The target is a HicA family toxin from Gammaproteobacteria, part of a type II toxin-antitoxin system. The modelled site covered a set of strands, their neighbouring loops and a helical surface, and the binder was an antibody Fv.

Target sequence: MNAKLDIQKTIEQLQQRKTNLCCEEVKSLLQSLGFEVRDGNRGGHKIFVHRGLPSFLSSSFNCGHGKNPEIKPAYIGKIIQVLKQYHDELEAYLEKTS

Starting Fv: VH: EVQLQQSGPELVQPGASVKISCKTSGYDFEDYQMHWVKQSHGKSLEWIGGINAFYERASYKQSFKDKATLTVDKSSSTAYMELNSLTSEDSAVYYCATDTFEYWGQGTLVTVSA VL: DILLTQSPAILSVSPGERVSFSCRASQSIDGLFHWFQQRINGSPRLLIEYLDDLLSGIPSRFSGSGSGTDFTLTINSVESEDIADYYCQQSNFNHMTFGSGTKLEIK

Predicted starting complex, target first:
Amino acid sequence: MNAKLDIQKTIEQLQQRKTNLCCEEVKSLLQSLGFEVRDGNRGGHKIFVHRGLPSFLSSSFNCGHGKNPEIKPAYIGKIIQVLKQYHDELEAYLEKTS
Amino acid sequence: EVQLQQSGPELVQPGASVKISCKTSGYDFEDYQMHWVKQSHGKSLEWIGGINAFYERASYKQSFKDKATLTVDKSSSTAYMELNSLTSEDSAVYYCATDTFEYWGQGTLVTVSA
Amino acid sequence: DILLTQSPAILSVSPGERVSFSCRASQSIDGLFHWFQQRINGSPRLLIEYLDDLLSGIPSRFSGSGSGTDFTLTINSVESEDIADYYCQQSNFNHMTFGSGTKLEIK
């Protein structure tokens, strides 16, 4: 599978569904690109990191309350910015691991 | 319990260098990035840079690229910041902090004598 | 860089009063906005992440709000342990900046 196309498709999904994405969907999309998602200190708080992106430090989002809650659009915007900014490193990682 | 323990205060002469340590415990050191923050007396907080502990790769705020050097020692779970060519403008408290700033060290006071 | 201006520099209130801290950004922020508390001789403490998400262990009397360029931290009923400096922070892209700070004093 073409790593550049996979990243582009993920960004498009996030953009198109920005106000209608649930926590588990966002977690799965990040994990499919090699991100590790873990719980923070409070309920719903998620931290994501990527060991294949030397320049990326970390970021976070909050899942809200309830079963598979929707994520605030501001967090989706942040995630899109991470994917765009670290695109070249992410593409190189995905090509190596596929 | 996550803990960040910084090295003690430093009194140094202008032109010298100082290396501050931040020893961590209570989490997997390579899973978290480490940030460094400067707080001058009576002033706000200023982000210096951060280091990816897994790759040992640092990124810096532009104004600190020639001032600070960030490193890690994975075997001791310790992060370091070296400040070079010290001047009175470098006198401050310096903090280490994890990922999204949930955990902070106690701060290291650096005083550069006139 | 995004400049964060906090006003006023000092708030002096009585216990039990409601207080609001103002932070204004030099350009619009998409909710990547946070609040910190720093008590005397202490390290900064993250209170609120992403506008209004309280961290675990933070009293419910604290709340955050705002959009665009204007952001507010509110303490519903001030207690003596709330004496501290308060800082706003933005984390858009790779550029983190902190506000100038507001000191809370109890009369």
């Amino acid at each position: 599978m073409n790593a550049k196309l996979d990243i582009q498709k993920t960004i498009e999904q996030l953009q198109q569904r920005k106000t209608n994405l649930c926590c588990e969907e966002v977690k799965s999309l990040l994990q499919s690109l090699g991100f590790e998602v873990r719980d923070g200190n409070r309920g719903g708080h998620k931290i994501f990191v990527h060991r294949g992106l030397p320049s990326f430090l970390s970021s976070s989002f909050n899942c809200g309350h309830g079963k598979n809650p929707e994520i605030k659009p501001a967090y989706i915007g942040k995630i899109i910015q991470v994917l765009k900014q670290y695109h070249d490193e992410l593409e190189a990682y995905l090509e190596k691991t596929s | 319990e996550v803990q960040l323990q910084q090295s003690g205060p430093e009194l140094v002469q202008p032109g010298a260098s100082v290396k501050i340590s931040c020893k961590t415990s209570g989490y997997d050191f390579e899973d978290y990035q480490m940030h460094w923050v400067k707080q001058s007396h009576g002033k706000s907080l200023e982000w210096i840079g951060g280091i990816n502990a897994f790759y040992e790769r640092a990124s810096y705020k532009q104004s600190f690229k020639d001032k600070a050097t960030l490193t890690v020692d994975k075997s001791s779970s310790t992060a370091y910041m070296e400040l070079n060519s010290l001047t009175s403008e470098d006198s401050a408290v310096y903090y280490c902090a994890t990922d999204t700033f949930e955990y902070w060290g106690q701060g290291t006071l650096v005083t550069v004598s006139a | 860089d995004i400049l964060l201006t906090q006003s006023p520099a000092i708030l002096s209130v009585s216990p039990g009063e409601r207080v609001s801290f103002s932070c204004r950004a030099s350009q619009s922020i998409d909710g990547l906005f946070h609040w910190f508390q720093q008590r005397i001789n202490g390290s900064p403490r993250l209170l609120i992440e992403y506008l209004d998400d309280l961290l675990s262990g933070i009293p419910s009397r604290f709340s955050g709000s705002g959009s665009g360029t204007d952001f507010t931290l509110t303490i519903n009923s001030v207690e003596s342990e709330d004496i501290a400096d308060y800082y706003c922070q933005q984390s858009n892209f790779n550029h983190m900046t902190f506000g100038s700070g507001t000191k809370l004093e109890i009369k």

None of these antibodies was made or assayed, so every structure and binding effect is a prediction. Antibody residues are marked HC (heavy chain) or LC (light chain) and numbered sequentially along each chain; unmarked residues belong to the target. Each variant was compared with the parent sequence, meaning the best design up to that point.

HC R57Q, in CDR-H2, was predicted to be harmless but no help. The arginine had packed against P54, whereas glutamine only grazed L57. A positive charge seemed dispensable here, and the parent sequence stayed.

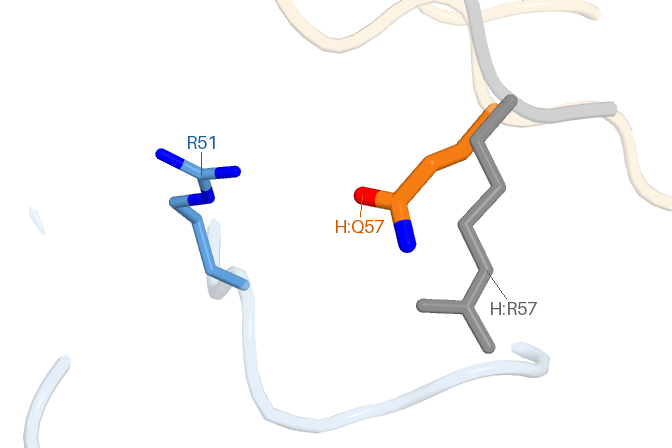
HC R57Q near R51, with the old binder laid onto the new pose; in close-ups the old side chain is gray, the new one orange and target residues blue. The close-ups each come from a single predicted structure, whose polar contacts are dashed; some don't hold up in repeat predictions, and the text doesn't count them.

The variant combining HC F54M with LC E49W, S91G and N94S ranked lower and was dropped. It could not be placed reliably on the target. In the parent sequence, HC F54 lay against R51, LC E49 formed a salt bridge with R42, and LC N94 hydrogen-bonded to Y86. Tryptophan cannot replace that charge pairing, though any of the substitutions could have contributed.

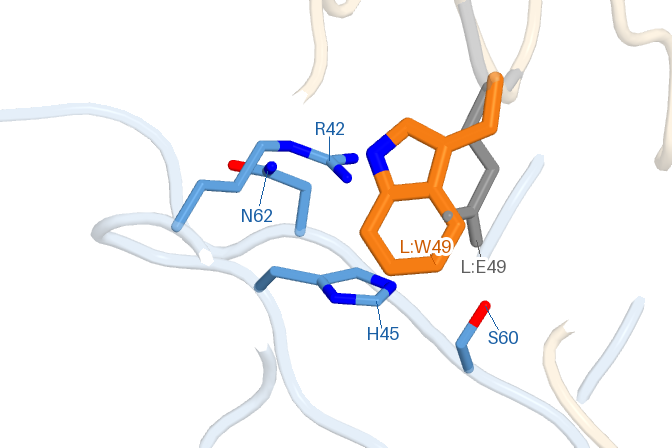
LC E49W among R42, H45, S60 and N62, with the variant laid onto the earlier pose.

LC N92W, in CDR-L3, was predicted to be helpful and was kept. Asparagine had made no lasting contact, while tryptophan packed onto helical G77 and Q81, and its backbone hydrogen-bonded to K78 and Q81. Glycine leaves an exposed patch on a helix that a broad ring can cover, which probably outweighed losing the bond between LC N94 and Y86.

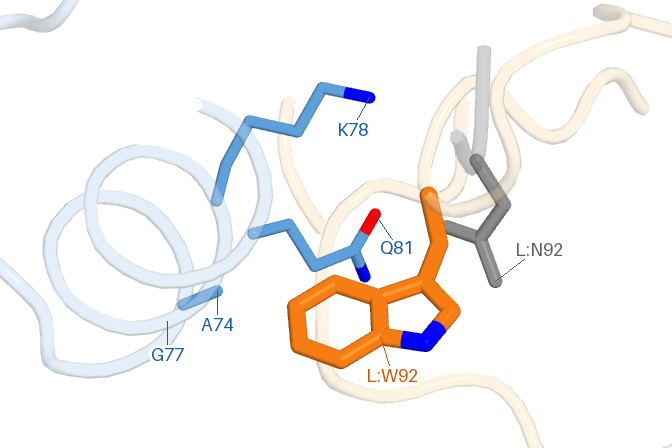
LC N92W with A74, G77, K78 and Q81.

With HC F54D and E102S plus LC L32I and D53G, the antibody was far less likely to bind, by the model. No dependable pose emerged, and the set was discarded. It removed the acids that had paired with R42 (HC E102) and K72 (LC D53), and altered side chains resting on R38 (HC F54) and on Y75 and K78 (LC L32). The lost salt bridges were plausible culprits.

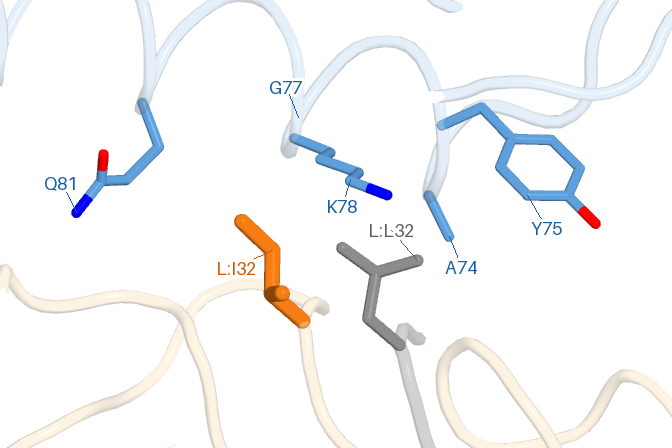
LC L32I with A74, Y75, G77, K78 and Q81.

HC R57H with HC E102D ranked higher and became the parent sequence. Histidine still packed on P54, and the shorter acid in CDR-H3 still paired with R42. Elsewhere, HC Y55 gained a hydrogen bond to E36 and LC D30 reached A74, while LC D52 lost its salt bridge to K72. The substituted positions kept their partners, so their contacts did not explain the gain.

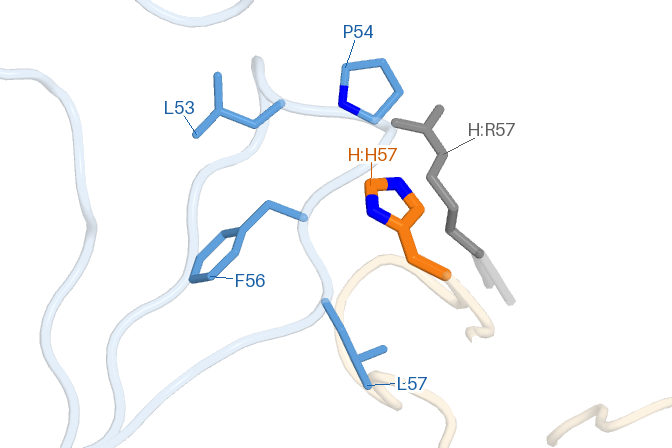
HC R57H with L53, P54, F56 and L57.

Next came HC Q33A, Y55F and T100S with LC N94Q, which were predicted to be helpful together and were carried forward. HC A33 gave up the glutamine's hydrogen bond to S58, which HC D99 now bonded instead. HC F55 lost the tyrosine's bonds to E36 and the R51 backbone but stayed against H50 and R51. HC S100 no longer bonded to R42, and LC Q94 let go of K78 while bonding to and packing on Q85. Trimming side chains may have eased the fit, but no single substitution could be credited.

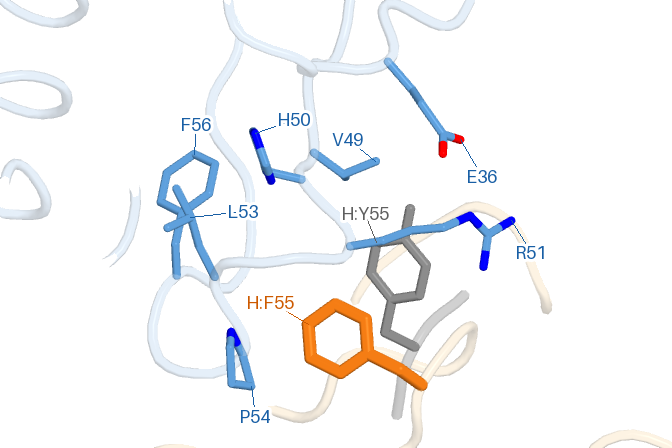
HC Y55F with E36, V49, H50, R51, L53, P54 and F56.

HC A33Y plus LC E49Y ranked far lower, gave no trustworthy pose and was rejected. The alanine had sat just within reach of L57 and S58, where a tyrosine may not fit. The glutamate had engaged R42 and N62, and this second aromatic replacement again removed its charge.

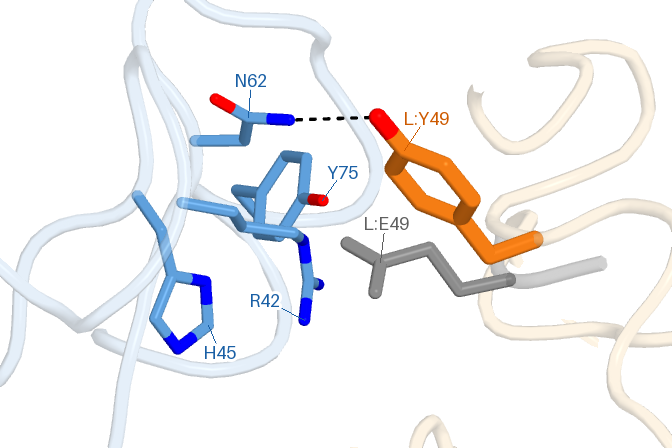
LC E49Y with R42, H45, N62 and Y75.

Pairing HC Y32L with LC G31L left the ranking about level, so the parent sequence stood. HC L32 kept the packing on I47 but lost the tyrosine's contacts with G40 and D39, including a bond to the D39 backbone. LC L31 packed on A74, which glycine had hardly reached. Gains and losses may have cancelled.

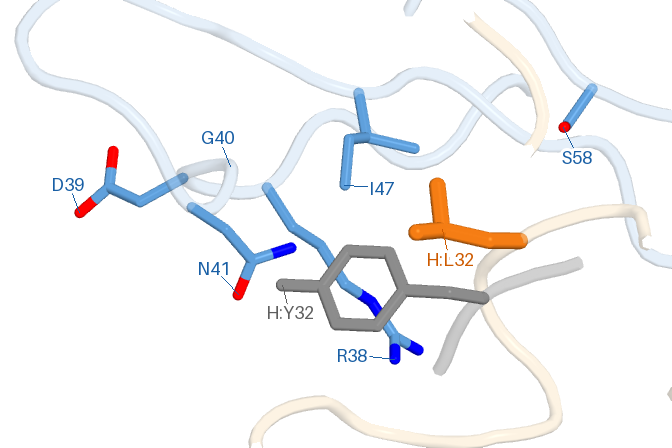
HC Y32L with R38, D39, G40, N41, I47 and S58.

HC A33Y with HC F55I was predicted to be very harmful and was not kept. The model again found no convincing pose. Isoleucine removed the flat ring lying on H50 and R51, and the repeat failure with HC Y33 strengthened the suspicion of crowding near L57 and S58, without isolating it.

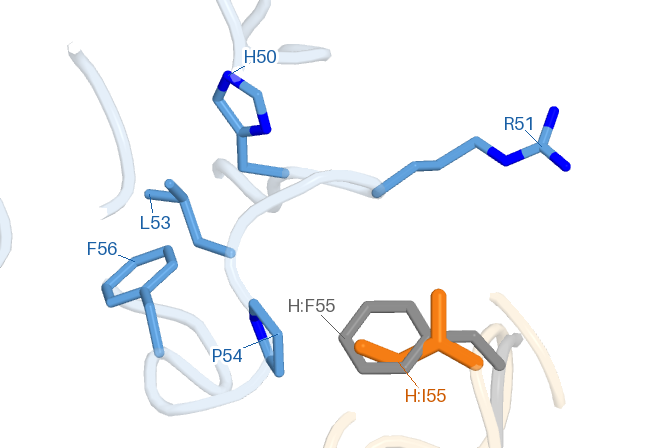
HC F55I with H50, R51, L53, P54 and F56.

The variant carrying HC Y27T and G50I was less likely to bind, by the model, and was set aside. Threonine gained a hydrogen bond to N41, but isoleucine, like glycine, only brushed L57. Meanwhile HC Y32 lost its bond to the D39 backbone and HC D99 its bond to S58, suggesting that the substitutions had disturbed neighbouring loops.

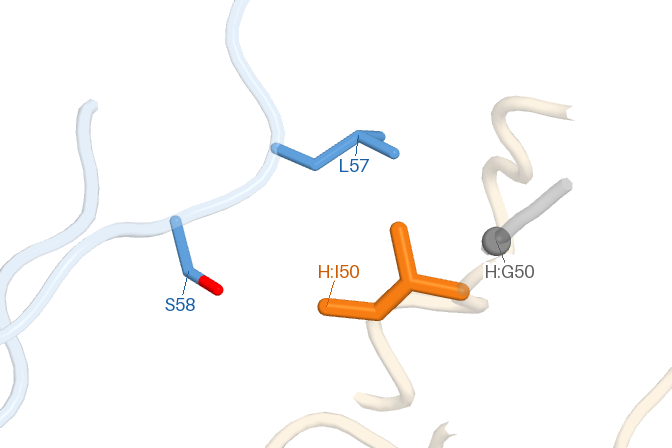
HC G50I with L57 and S58.

HC S59F, S100R and D102N with LC L32V ranked much lower, leaving the parent sequence in place. HC F59 added contact with S55, and HC R100 reached H45 and S60. However, neutral HC N102 lost the salt bridge to R42, and LC V32 kept K78 but lost Y75. Removing an acid and adding a base near R42 was probably unfavorable, whatever the extra packing.

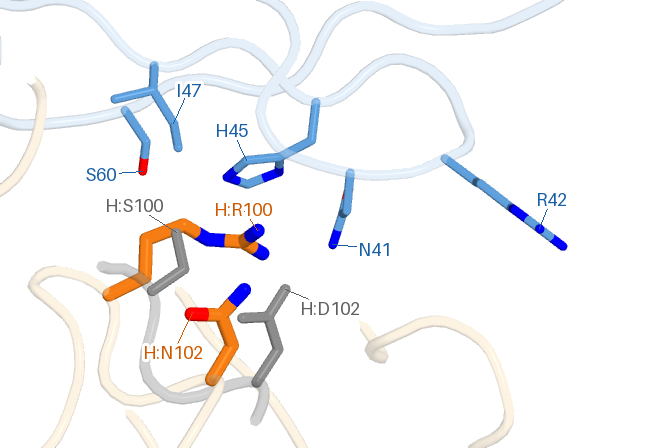
HC S100R and D102N with N41, R42, H45, I47 and S60.

HC F54E with LC L51A was more likely to bind, by the model, and both were adopted. Phenylalanine had by then only skimmed R38 and R51, whereas glutamate formed salt bridges with them, despite the nearby like charge of E36. LC position 51 had no steady contact either way. The glutamate was the more obvious explanation, although it was never tried alone and aspartate here had belonged to a much lower-ranked variant.

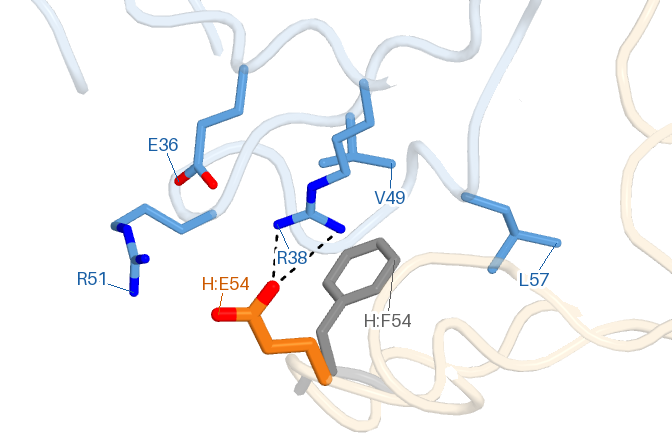
HC F54E with E36, R38, V49, R51 and L57.

HC A53P and A58T together were predicted to be harmless, with no gain to carry forward. Neither engaged the target firmly before or after. HC H57 picked up bonds to the target's backbone and HC D31 paired with R38, but HC E54 lost its salt bridge to R51, perhaps an even trade.

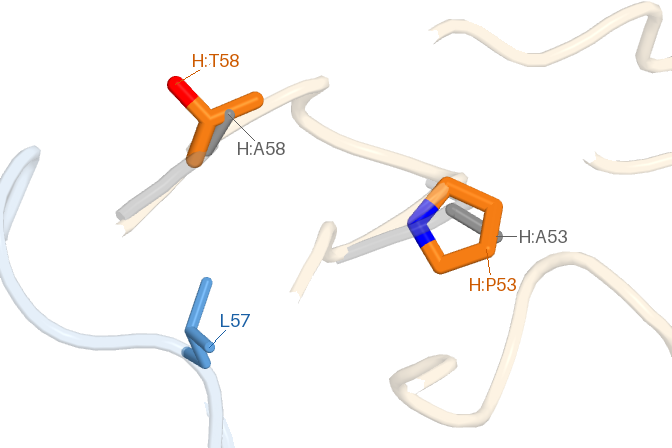
HC A58T and A53P with L57.

For HC N52L with LC F93N, the ranking barely moved and the parent sequence was retained. Leucine exchanged a hydrogen bond to the L57 backbone for packing on V49, and asparagine gave up the ring's contact with Q85. Neither original contact appeared essential.

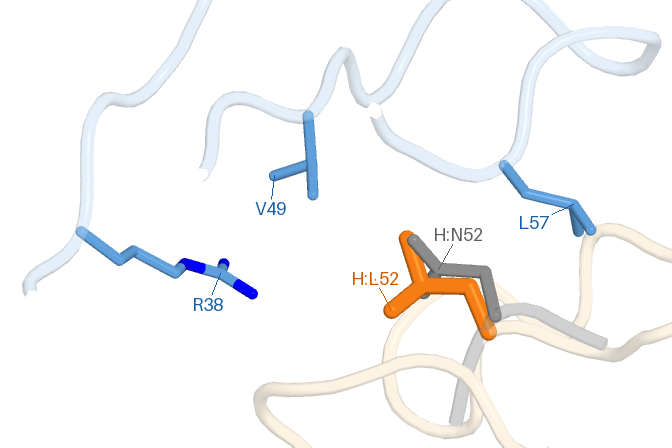
HC N52L with R38, V49 and L57.

HC F55R with LC W92A was predicted to be strongly harmful and was discarded. Arginine still contacted R51 but lost V49 and H50, and it brought positive charge to a basic loop. Alanine kept a backbone bond to Q81 without the tryptophan's packing. Losing the ring whose addition had helped on its own probably accounted for part of the drop.

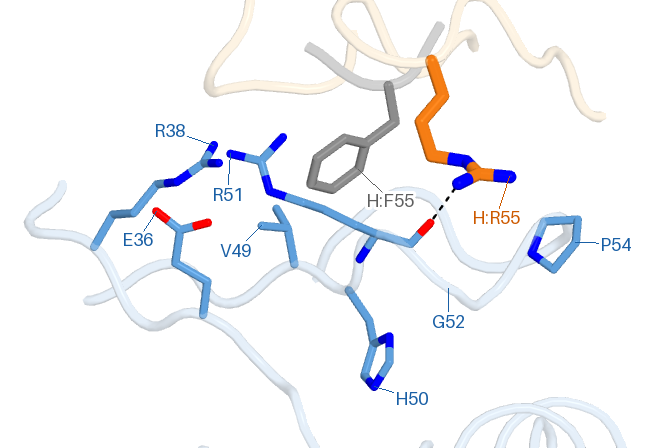
HC F55R with E36, R38, V49, H50, R51, G52 and P54.

HC D31S with HC S100Y ranked about the same and was not adopted. Serine kept its backbone bond to R38 but lost the packing there. Tyrosine spread over H45, I47 and S60 and bonded to the K46 backbone, while LC contacts with N62, Y75 and the S60 backbone fell away. There was evidently room for bulk, but no net reward.

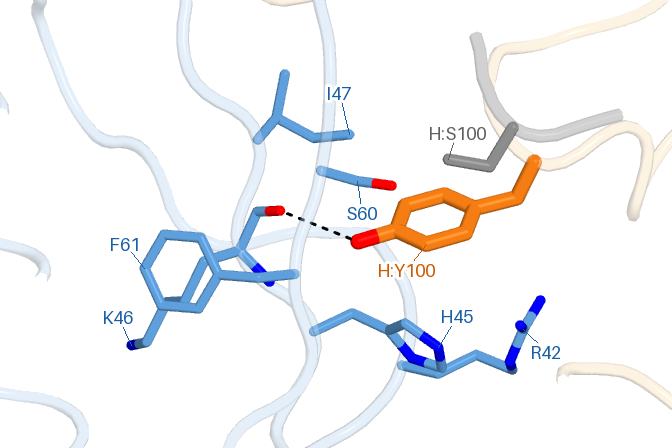
HC S100Y with R42, H45, K46, I47, S60 and F61.

The best design was therefore the variant that introduced HC F54E and LC L51A. It also carried HC Q33A, Y55F, R57H, T100S and E102D, and LC N92W and N94Q. It ranked far higher than the start, with a moderately confident predicted interface.

Final Fv: VH: EVQLQQSGPELVQPGASVKISCKTSGYDFEDYAMHWVKQSHGKSLEWIGGINAEFEHASYKQSFKDKATLTVDKSSSTAYMELNSLTSEDSAVYYCATDSFDYWGQGTLVTVSA VL: DILLTQSPAILSVSPGERVSFSCRASQSIDGLFHWFQQRINGSPRLLIEYADDLLSGIPSRFSGSGSGTDFTLTINSVESEDIADYYCQQSWFQHMTFGSGTKLEIK

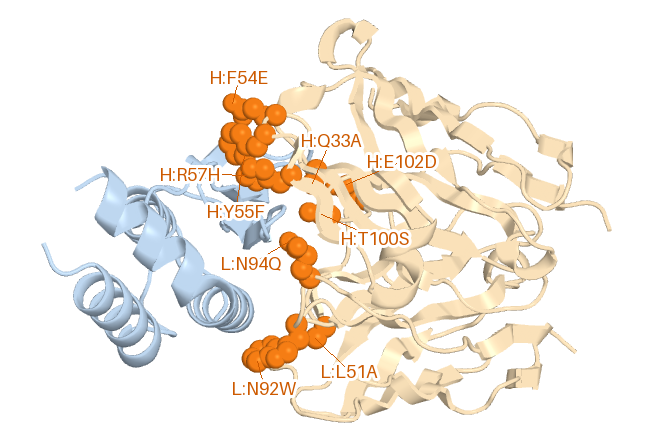
The whole final complex, with the target pale blue, the binder pale orange and side chains that differ from the start as orange spheres.

Overall, the predictions favored acids facing the target's basic residues: HC D102 and LC E49 at R42, HC E54 between R38 and R51, and LC D52 and D53 at K72. They also favored aromatic packing, with LC W92 on the helix at Q81, HC F55 on V49, H50 and R51, and LC Y50 on Y75, alongside LC L32 on K78. The changes to avoid were neutralizing the acids near R42, replacing the rings at HC 55 or LC 92, and putting tyrosine at HC 33. Only the benefit of LC W92 was isolated; the other preferences were inferred from contacts and combined substitutions.